# Side chains at a nanobody interface with an archaeal carrier domain

The target is a carrier domain-containing protein from Archaea, possibly just one domain of it: MTDFEDKLLEILSKVLLLEKNAISDDLRRKDFEAWDSMAHLIIVSEIENEFEIFFEDEEVIDLWTVGDIKKVLSTKLSP

The starting nanobody, numbered sequentially like the target: QVQLVESGGGLVQPGGSLRLSCAASGFTVSSNLMGWYRQAPGKQRELVARFLRMRPPIYADSVKGRFTISGDNAKNTVYLQMNSLKPEDTAVYYCNALVPSESDPDRIYSYWGQGTQVTVSS

All structures and binding effects here come from computation, not from measurement.

## 1. Ile58Asn and Arg107Glu

The starting nanobody is the first template. Its Ile58, in CDR2, rests against target Glu48 and Phe54, while Arg107, in CDR3, grazes target Ser37. What happens with an amide at 58 and the opposite charge at 107?

Result: The design comes out ahead in the prediction and becomes the template. Asn58 keeps the packing and adds hydrogen bonds to the backbone of target Glu48 and Ile53; Glu107 makes only glancing contact. The new bonds are a plausible cause, though neither replacement is tested alone.

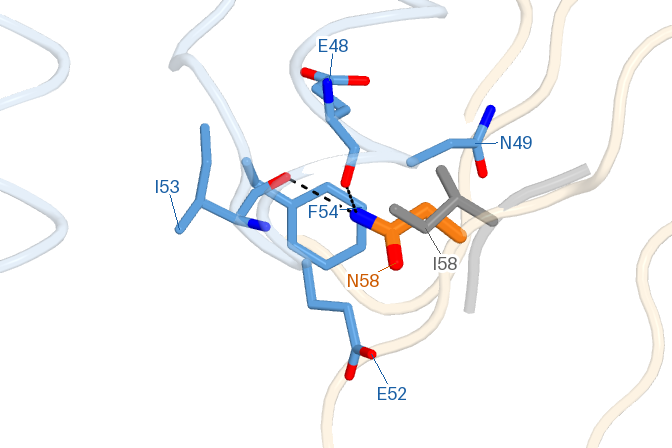
Ile58Asn beside target Glu48, Ile53 and Phe54, with the old side chain gray, the new one orange and target residues blue. Throughout, dashed lines are the polar contacts of just the one model drawn; only those that persist from model to model count as bonds in the text.

## 2. Arg50Lys and Pro105Lys

Arg50, in CDR2, forms a salt bridge with target Glu48 and a hydrogen bond to the Phe55 backbone. Pro105, in CDR3, bonds through its backbone to target Ser37. How does lysine fare at both?

Result: The score is about level, so the template stays. Lys50 keeps both interactions, probably because it is also long and positive. Lys105 keeps the bonds to Ser37, which use no binder side chain.

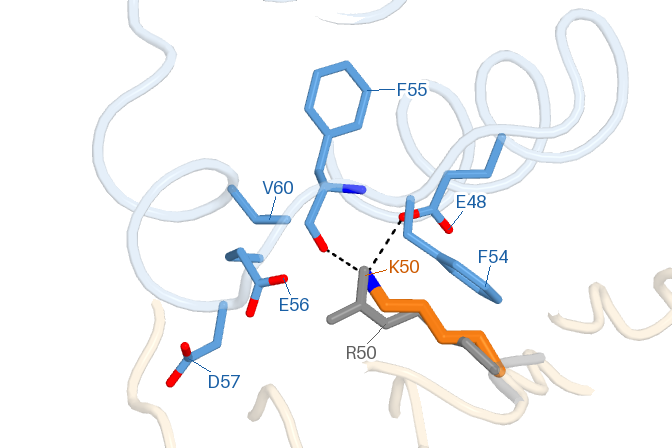
Arg50Lys near target Glu48, Phe54 and Phe55.

## 3. Asn58Ile and Leu98Arg

Asn58 bonds to the target's backbone, and Leu98, in CDR3, lies against target Asp57, Val60 and Ile61. What follows from restoring isoleucine and placing a positive charge near Asp57?

Result: By the model, this design is far less likely to bind. Arg98 gains a salt bridge with Asp57 but gives up the packing on Val60 and Ile61, and Ile58 cannot make asparagine's side-chain bonds. The new charge pair apparently cannot repay these losses.

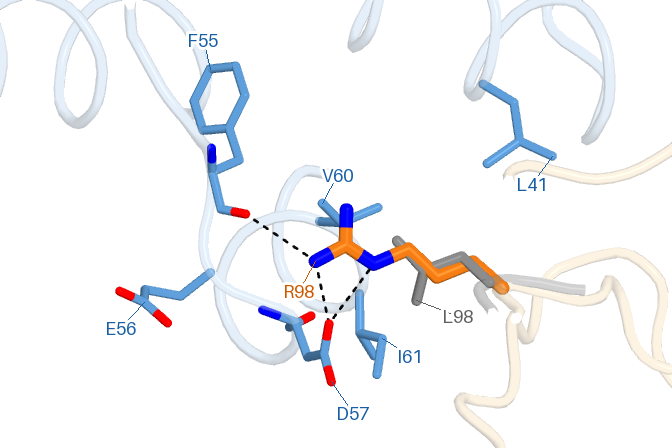
Leu98Arg near target Asp57, Val60 and Ile61.

## 4. Pro105Leu and Ile108Thr

Pro105 holds target Ser37 by its backbone, while Ile108, also in CDR3, sits against target Ser37, His40, Leu41 and Ile61. How do leucine and the smaller, polar threonine compare?

Result: The design is inferior by the score. Leu105 preserves the backbone bonds, but Thr108 only brushes the target. Lost hydrophobic packing at 108 is the likelier explanation.

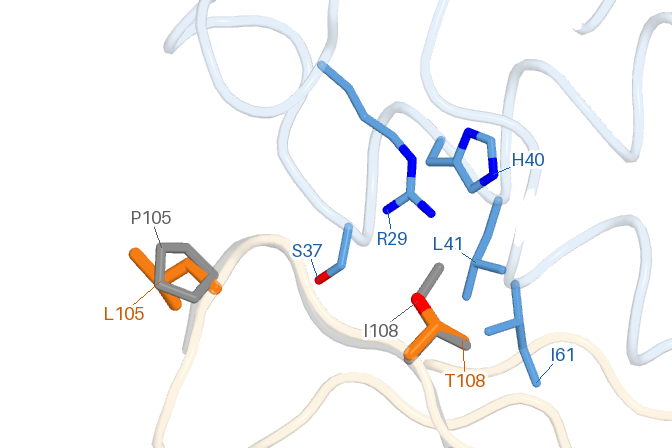
Ile108Thr and Pro105Leu with target Ser37, His40, Leu41 and Ile61.

## 5. Leu33Phe and Ile108Tyr

Leu33, in CDR1, touches target Leu41, which Ile108 also contacts along with Ser37, His40 and Ile61. What do two aromatic rings do here?

Result: The prediction puts this design far behind. Phe33 reaches further, to target Val44 and Ser45, and Tyr108 adds a bond to the Ser37 backbone. Elsewhere, binder Pro100 leaves Leu41, Pro105 loses a bond to Ser37, and the bonds around target Asp57 rearrange. The rings may be displacing their neighbours.

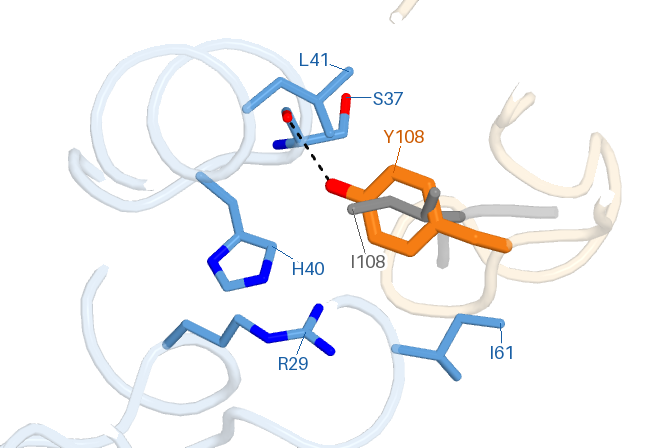
Ile108Tyr beside target Ser37, His40, Leu41 and Ile61.

## 6. Leu98Phe and Asp106Lys

Leu98 covers target Asp57, Val60 and Ile61. Asp106, in CDR3, bonds through its backbone to target Arg29 and leans on Lys30 and Trp64. What comes of a ring at 98 and a reversed charge at 106?

Result: Binding is less likely, by the model. Phe98 keeps the same partners, and Lys106 adds bonds to the backbone of target Arg29, Phe32 and Trp35. However, binder Ile108 loses target Ile61 and Ser110 loses target Asp57, perhaps because the added bulk shifts CDR3.

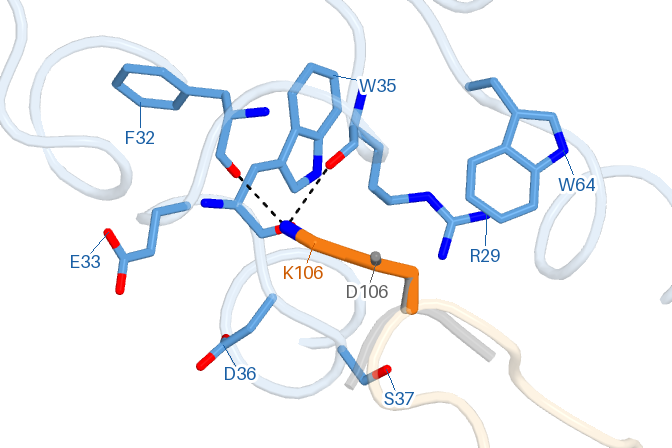
Asp106Lys among target Arg29, Phe32, Trp35 and Trp64.

## 7. Tyr59Gly, Leu98Met, Pro105Gly and Asp106Gln

Tyr59, in CDR2, skims target Phe54. In CDR3, Leu98 meets the target's Val60 patch, Pro105 its Ser37, and Asp106 its Arg29, Lys30 and Trp64. How does the nanobody respond to four more flexible residues?

Result: The design is far inferior by the score. Met98 retains its contacts, but Gln106 loses its packing and Gly105 drops a bond to Ser37. Binder Pro56 and Asn58 also lose bonds to the target. The glycines may loosen both loops, though no single cause is isolated.

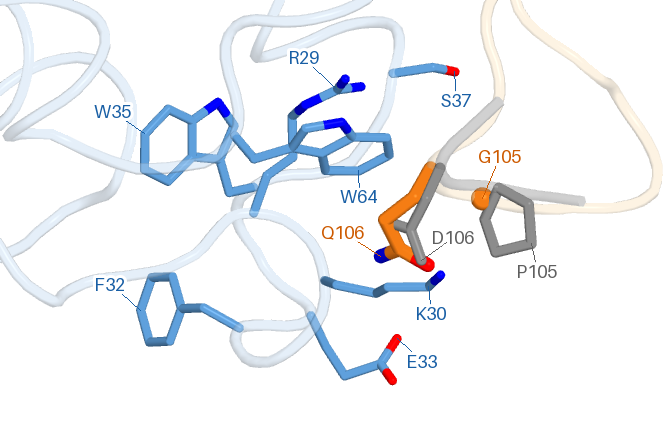
Asp106Gln and Pro105Gly near target Arg29, Lys30, Ser37 and Trp64.

## 8. Leu33Met and Asn58Tyr

Leu33 rests on target Leu41, and Asn58 bonds to the backbone of target Glu48 and Ile53. What is the effect of longer side chains at both?

Result: This pair comes out behind in the prediction. Met33 extends to target Val44 and Ser45, while Tyr58 lies against Ile53 and Phe54 without either backbone bond. Binder Leu98 also loses target Ile61. Extra surface contact seems a poor substitute for asparagine's bonds.

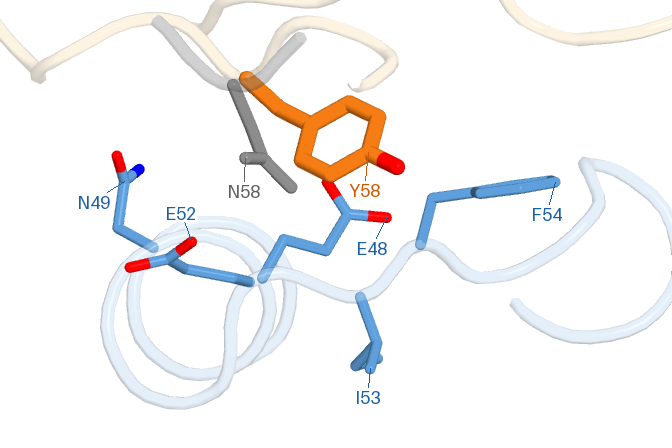
Asn58Tyr beside target Glu48, Ile53 and Phe54.

## 9. Leu33Val, Arg55Asn, Tyr59Leu and Leu98Ile

Leu33 touches target Leu41, and Arg55, in CDR2, pairs with target Glu46. Tyr59 grazes target Phe54, and Leu98 spans target Asp57, Val60 and Ile61. What if three side chains shrink and the fourth moves its branch?

Result: The model makes binding far less likely. Asn55 trades the salt bridge for a hydrogen bond to target Ser45, Ile98 misses Ile61, and binder Pro56 loses its bond to target Asn49. Val33 and Leu59 keep their partners. Several small losses may add up.

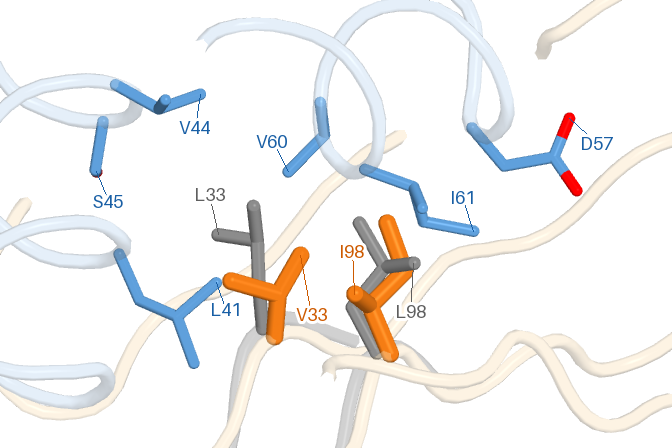
Leu98Ile and Leu33Val with target Leu41, Asp57, Val60 and Ile61.

## 10. Arg50Gln, Pro100Lys, Pro105Lys and Ile108Phe

Arg50 pairs with target Glu48. In CDR3, Pro100 and Ile108 both touch target Ser37 and Leu41, and Pro105 bonds to Ser37. What happens when one charge goes, two arrive and a ring enters?

Result: The design falls far behind in the prediction, and its placement is too uncertain to assign contacts. Lys105 is tolerated in design 2, so suspicion falls on the neutral residue at 50 or on crowding around Leu41.

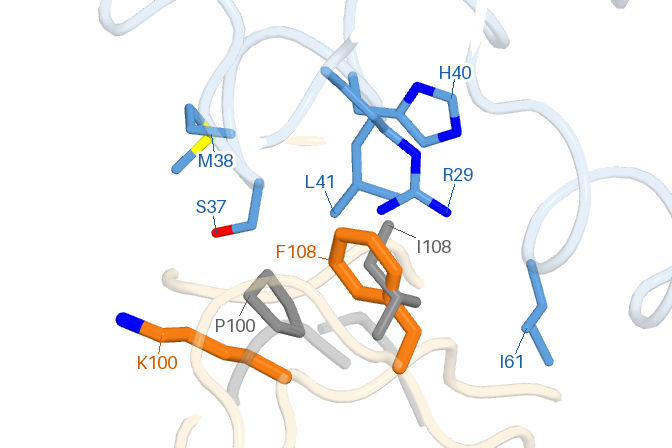
Ile108Phe and Pro100Lys near target Ser37, His40, Leu41 and Ile61.

## 11. Arg55Ile, Pro56Gly, Pro57Ala and Asp106Tyr

In CDR2, Arg55 pairs with target Glu46, Pro56 bonds through its backbone to target Asn49, and Pro57 brushes that residue. Asp106 contacts target Arg29, Lys30 and Trp64. How does a remodelled CDR2 fare alongside a ring at 106?

Result: This design is superior by the score and takes over as the template. Tyr106 keeps the old contacts and spreads onto target Glu33, Trp35 and Asp36. Ile55 lies against target Ser45 and Glu46, while the salt bridge and the Asn49 bond disappear. The ring's broad contact with the target loop may outweigh those losses, although CDR2 could contribute too.

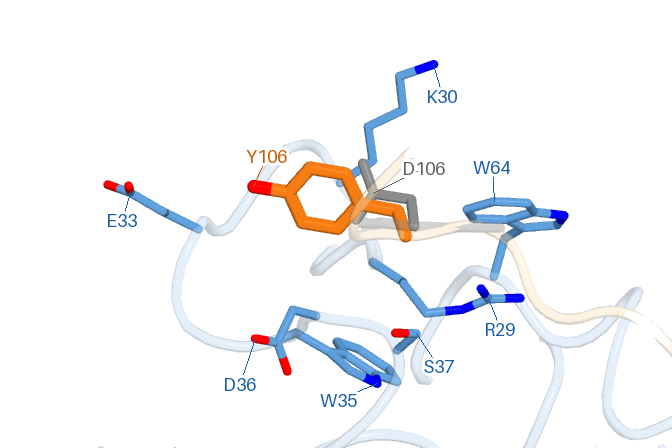
Asp106Tyr among target Arg29, Lys30, Glu33, Trp35, Asp36 and Trp64.

## 12. Pro100Ala and Tyr109Leu

Pro100 sits against target Ser37 and Leu41, and Tyr109, also in CDR3, just reaches target Ile61. What does trimming both do?

Result: By the model, the design is more likely to bind, and it becomes the template. Ala100 touches only Ser37, and Leu109 has no lasting target contact. The backbones of binder Tyr106 and Glu107 gain hydrogen bonds to Ser37, suggesting that CDR3 settles into a closer fit.

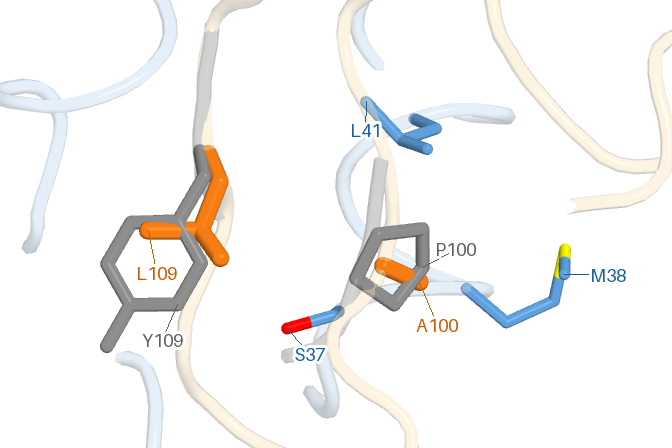
Pro100Ala and Tyr109Leu near target Ser37, Met38 and Leu41.

## 13. Tyr106Asn and Ser110Gly

Tyr106 contacts the target from Arg29 to Ser37, and Ser110, in CDR3, hydrogen-bonds to target Asp57. How do smaller residues perform?

Result: The score ranks this design inferior. Asn106 retains only the contacts with target Arg29 and Lys30, and Gly110 has no hydroxyl to offer Asp57. Either loss could account for the decline.

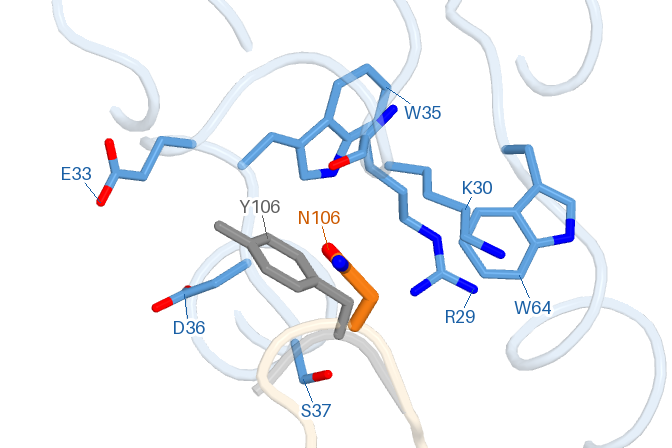
Tyr106Asn beside target Arg29, Lys30, Glu33, Trp35 and Asp36.

## 14. Leu52Trp and Asn58His

Leu52, in CDR2, lies against target Ile42 and Ser45, while Asn58 bonds to the backbone of target Glu48 and Ile53. What do rings bring to these positions?

Result: In the prediction, the pair lands far behind. Trp52 contacts target Met38, Leu41 and Ile42 but leaves Ser45. His58 keeps the Ile53 bond and loses the one to Glu48. The rings may be too bulky for CDR2's fit along this helix.

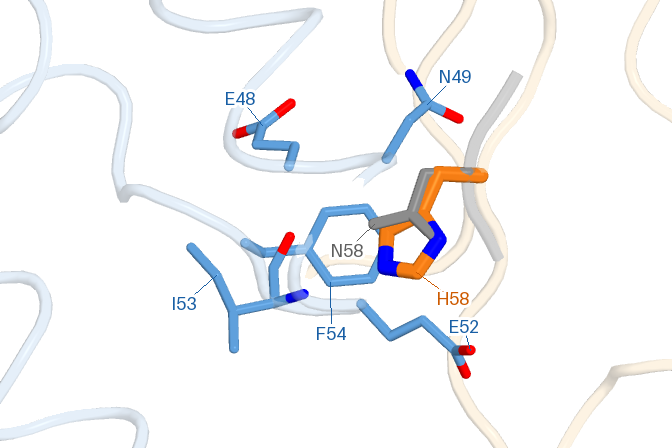
Asn58His near target Glu48, Glu52, Ile53 and Phe54.

## 15. Arg50Tyr and Glu107His

Arg50 engages target Glu48, Phe54 and the Phe55 backbone. Glu107 bonds through its own backbone to target Ser37. What changes when rings replace both charges?

Result: The design is far less likely to bind, by the model. Tyr50 keeps the packing but neither polar interaction, His107 only grazes Ser37, and binder Asn58 loses both bonds to the target's backbone. Since lysine is tolerated at 50, a positive charge there probably helps anchor CDR2.

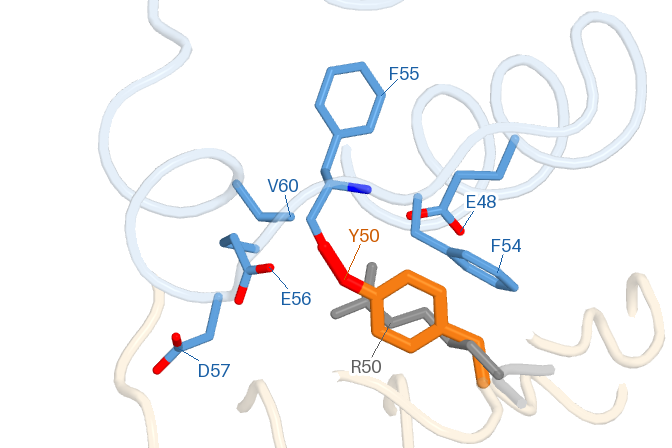
Arg50Tyr beside target Glu48, Phe54 and Phe55.

## 16. Leu52Phe and Tyr106Arg

Leu52 meets target Ile42 and Ser45, and Tyr106 rests on target Lys30, Glu33, Trp35 and Asp36. How do a ring at 52 and a positive charge at 106 compare?

Result: By the score, this design is far inferior. Phe52 adds target Leu41, but Arg106 keeps only Arg29 and Lys30, forming no salt bridge with the nearby acids. Binder Ala100 also loses target Ser37. Losing tyrosine's broad contact probably matters, and bulk at 52 may too.

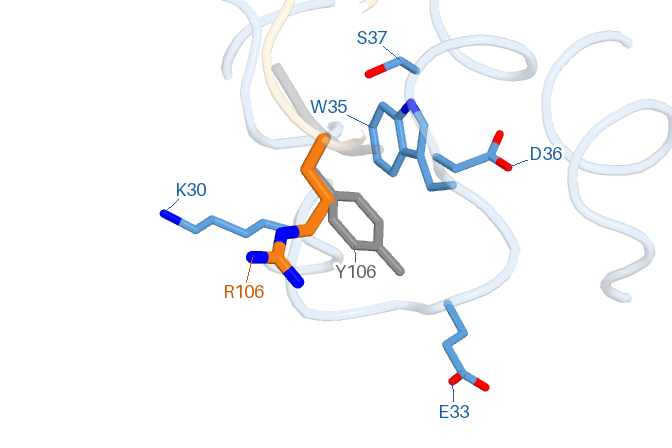
Tyr106Arg near target Lys30, Glu33, Trp35 and Asp36.

## 17. Leu52Asp, Leu98Ile, Tyr106Pro and Ser110Lys

Leu52 touches target Ile42 and Ser45, and Leu98 touches target Asp57, Val60 and Ile61. Tyr106 covers the target loop around Trp35, and Ser110 bonds to target Asp57. What follows from two new charges, a shifted branch and a proline?

Result: The prediction leaves this design far behind, with no reliable binding position to inspect. Aspartate beside hydrophobic Ile42 and the removal of tyrosine's ring are both plausible liabilities, but their effects cannot be separated.

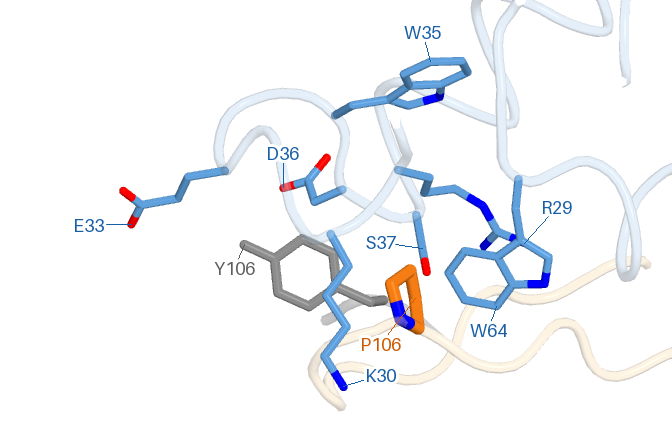
Tyr106Pro laid onto the template's pose, near target Arg29, Lys30, Trp35 and Trp64.

## What the predictions favor

Design 12 is the best overall, far superior to the start by the score, with a confidently predicted interface. It carries Ile58Asn, Arg107Glu, Arg55Ile, Pro56Gly, Pro57Ala, Asp106Tyr, Pro100Ala and Tyr109Leu.

Its sequence: QVQLVESGGGLVQPGGSLRLSCAASGFTVSSNLMGWYRQAPGKQRELVARFLRMIGANYADSVKGRFTISGDNAKNTVYLQMNSLKPEDTAVYYCNALVASESDPYEILSYWGQGTQVTVSS

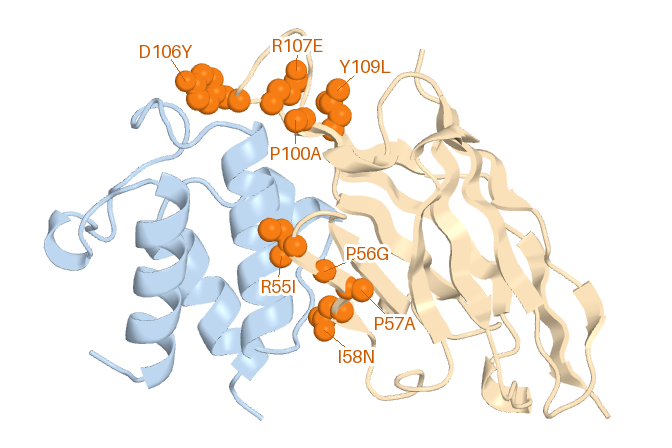
The final complex, with the target pale blue, the binder pale orange and side chains that differ from the start as orange spheres.

Because replacements always come in groups, each positional preference is an inference. Around target Glu48, the predictions favor arginine or lysine at binder position 50, and asparagine at 58 to bond with exposed backbone. Against the target's Leu41, Ile42, Val60 and Ile61, they favor medium aliphatic side chains: the binder's Leu33, Leu52, Leu98 and Ile108.

In CDR3, they favor tyrosine at 106 across the target loop around Trp35, and serine at 110 facing target Asp57. Small Ala100, paired with Leu109, accompanies backbone bonds from binder residues 105 to 107 to target Ser37.

The predictions argue against rings at binder positions 33, 52, 58, 98 and 108, charged or polar residues on the hydrophobic patches, and a neutral residue at 50. They also caution against adding a contact at the expense of those around it.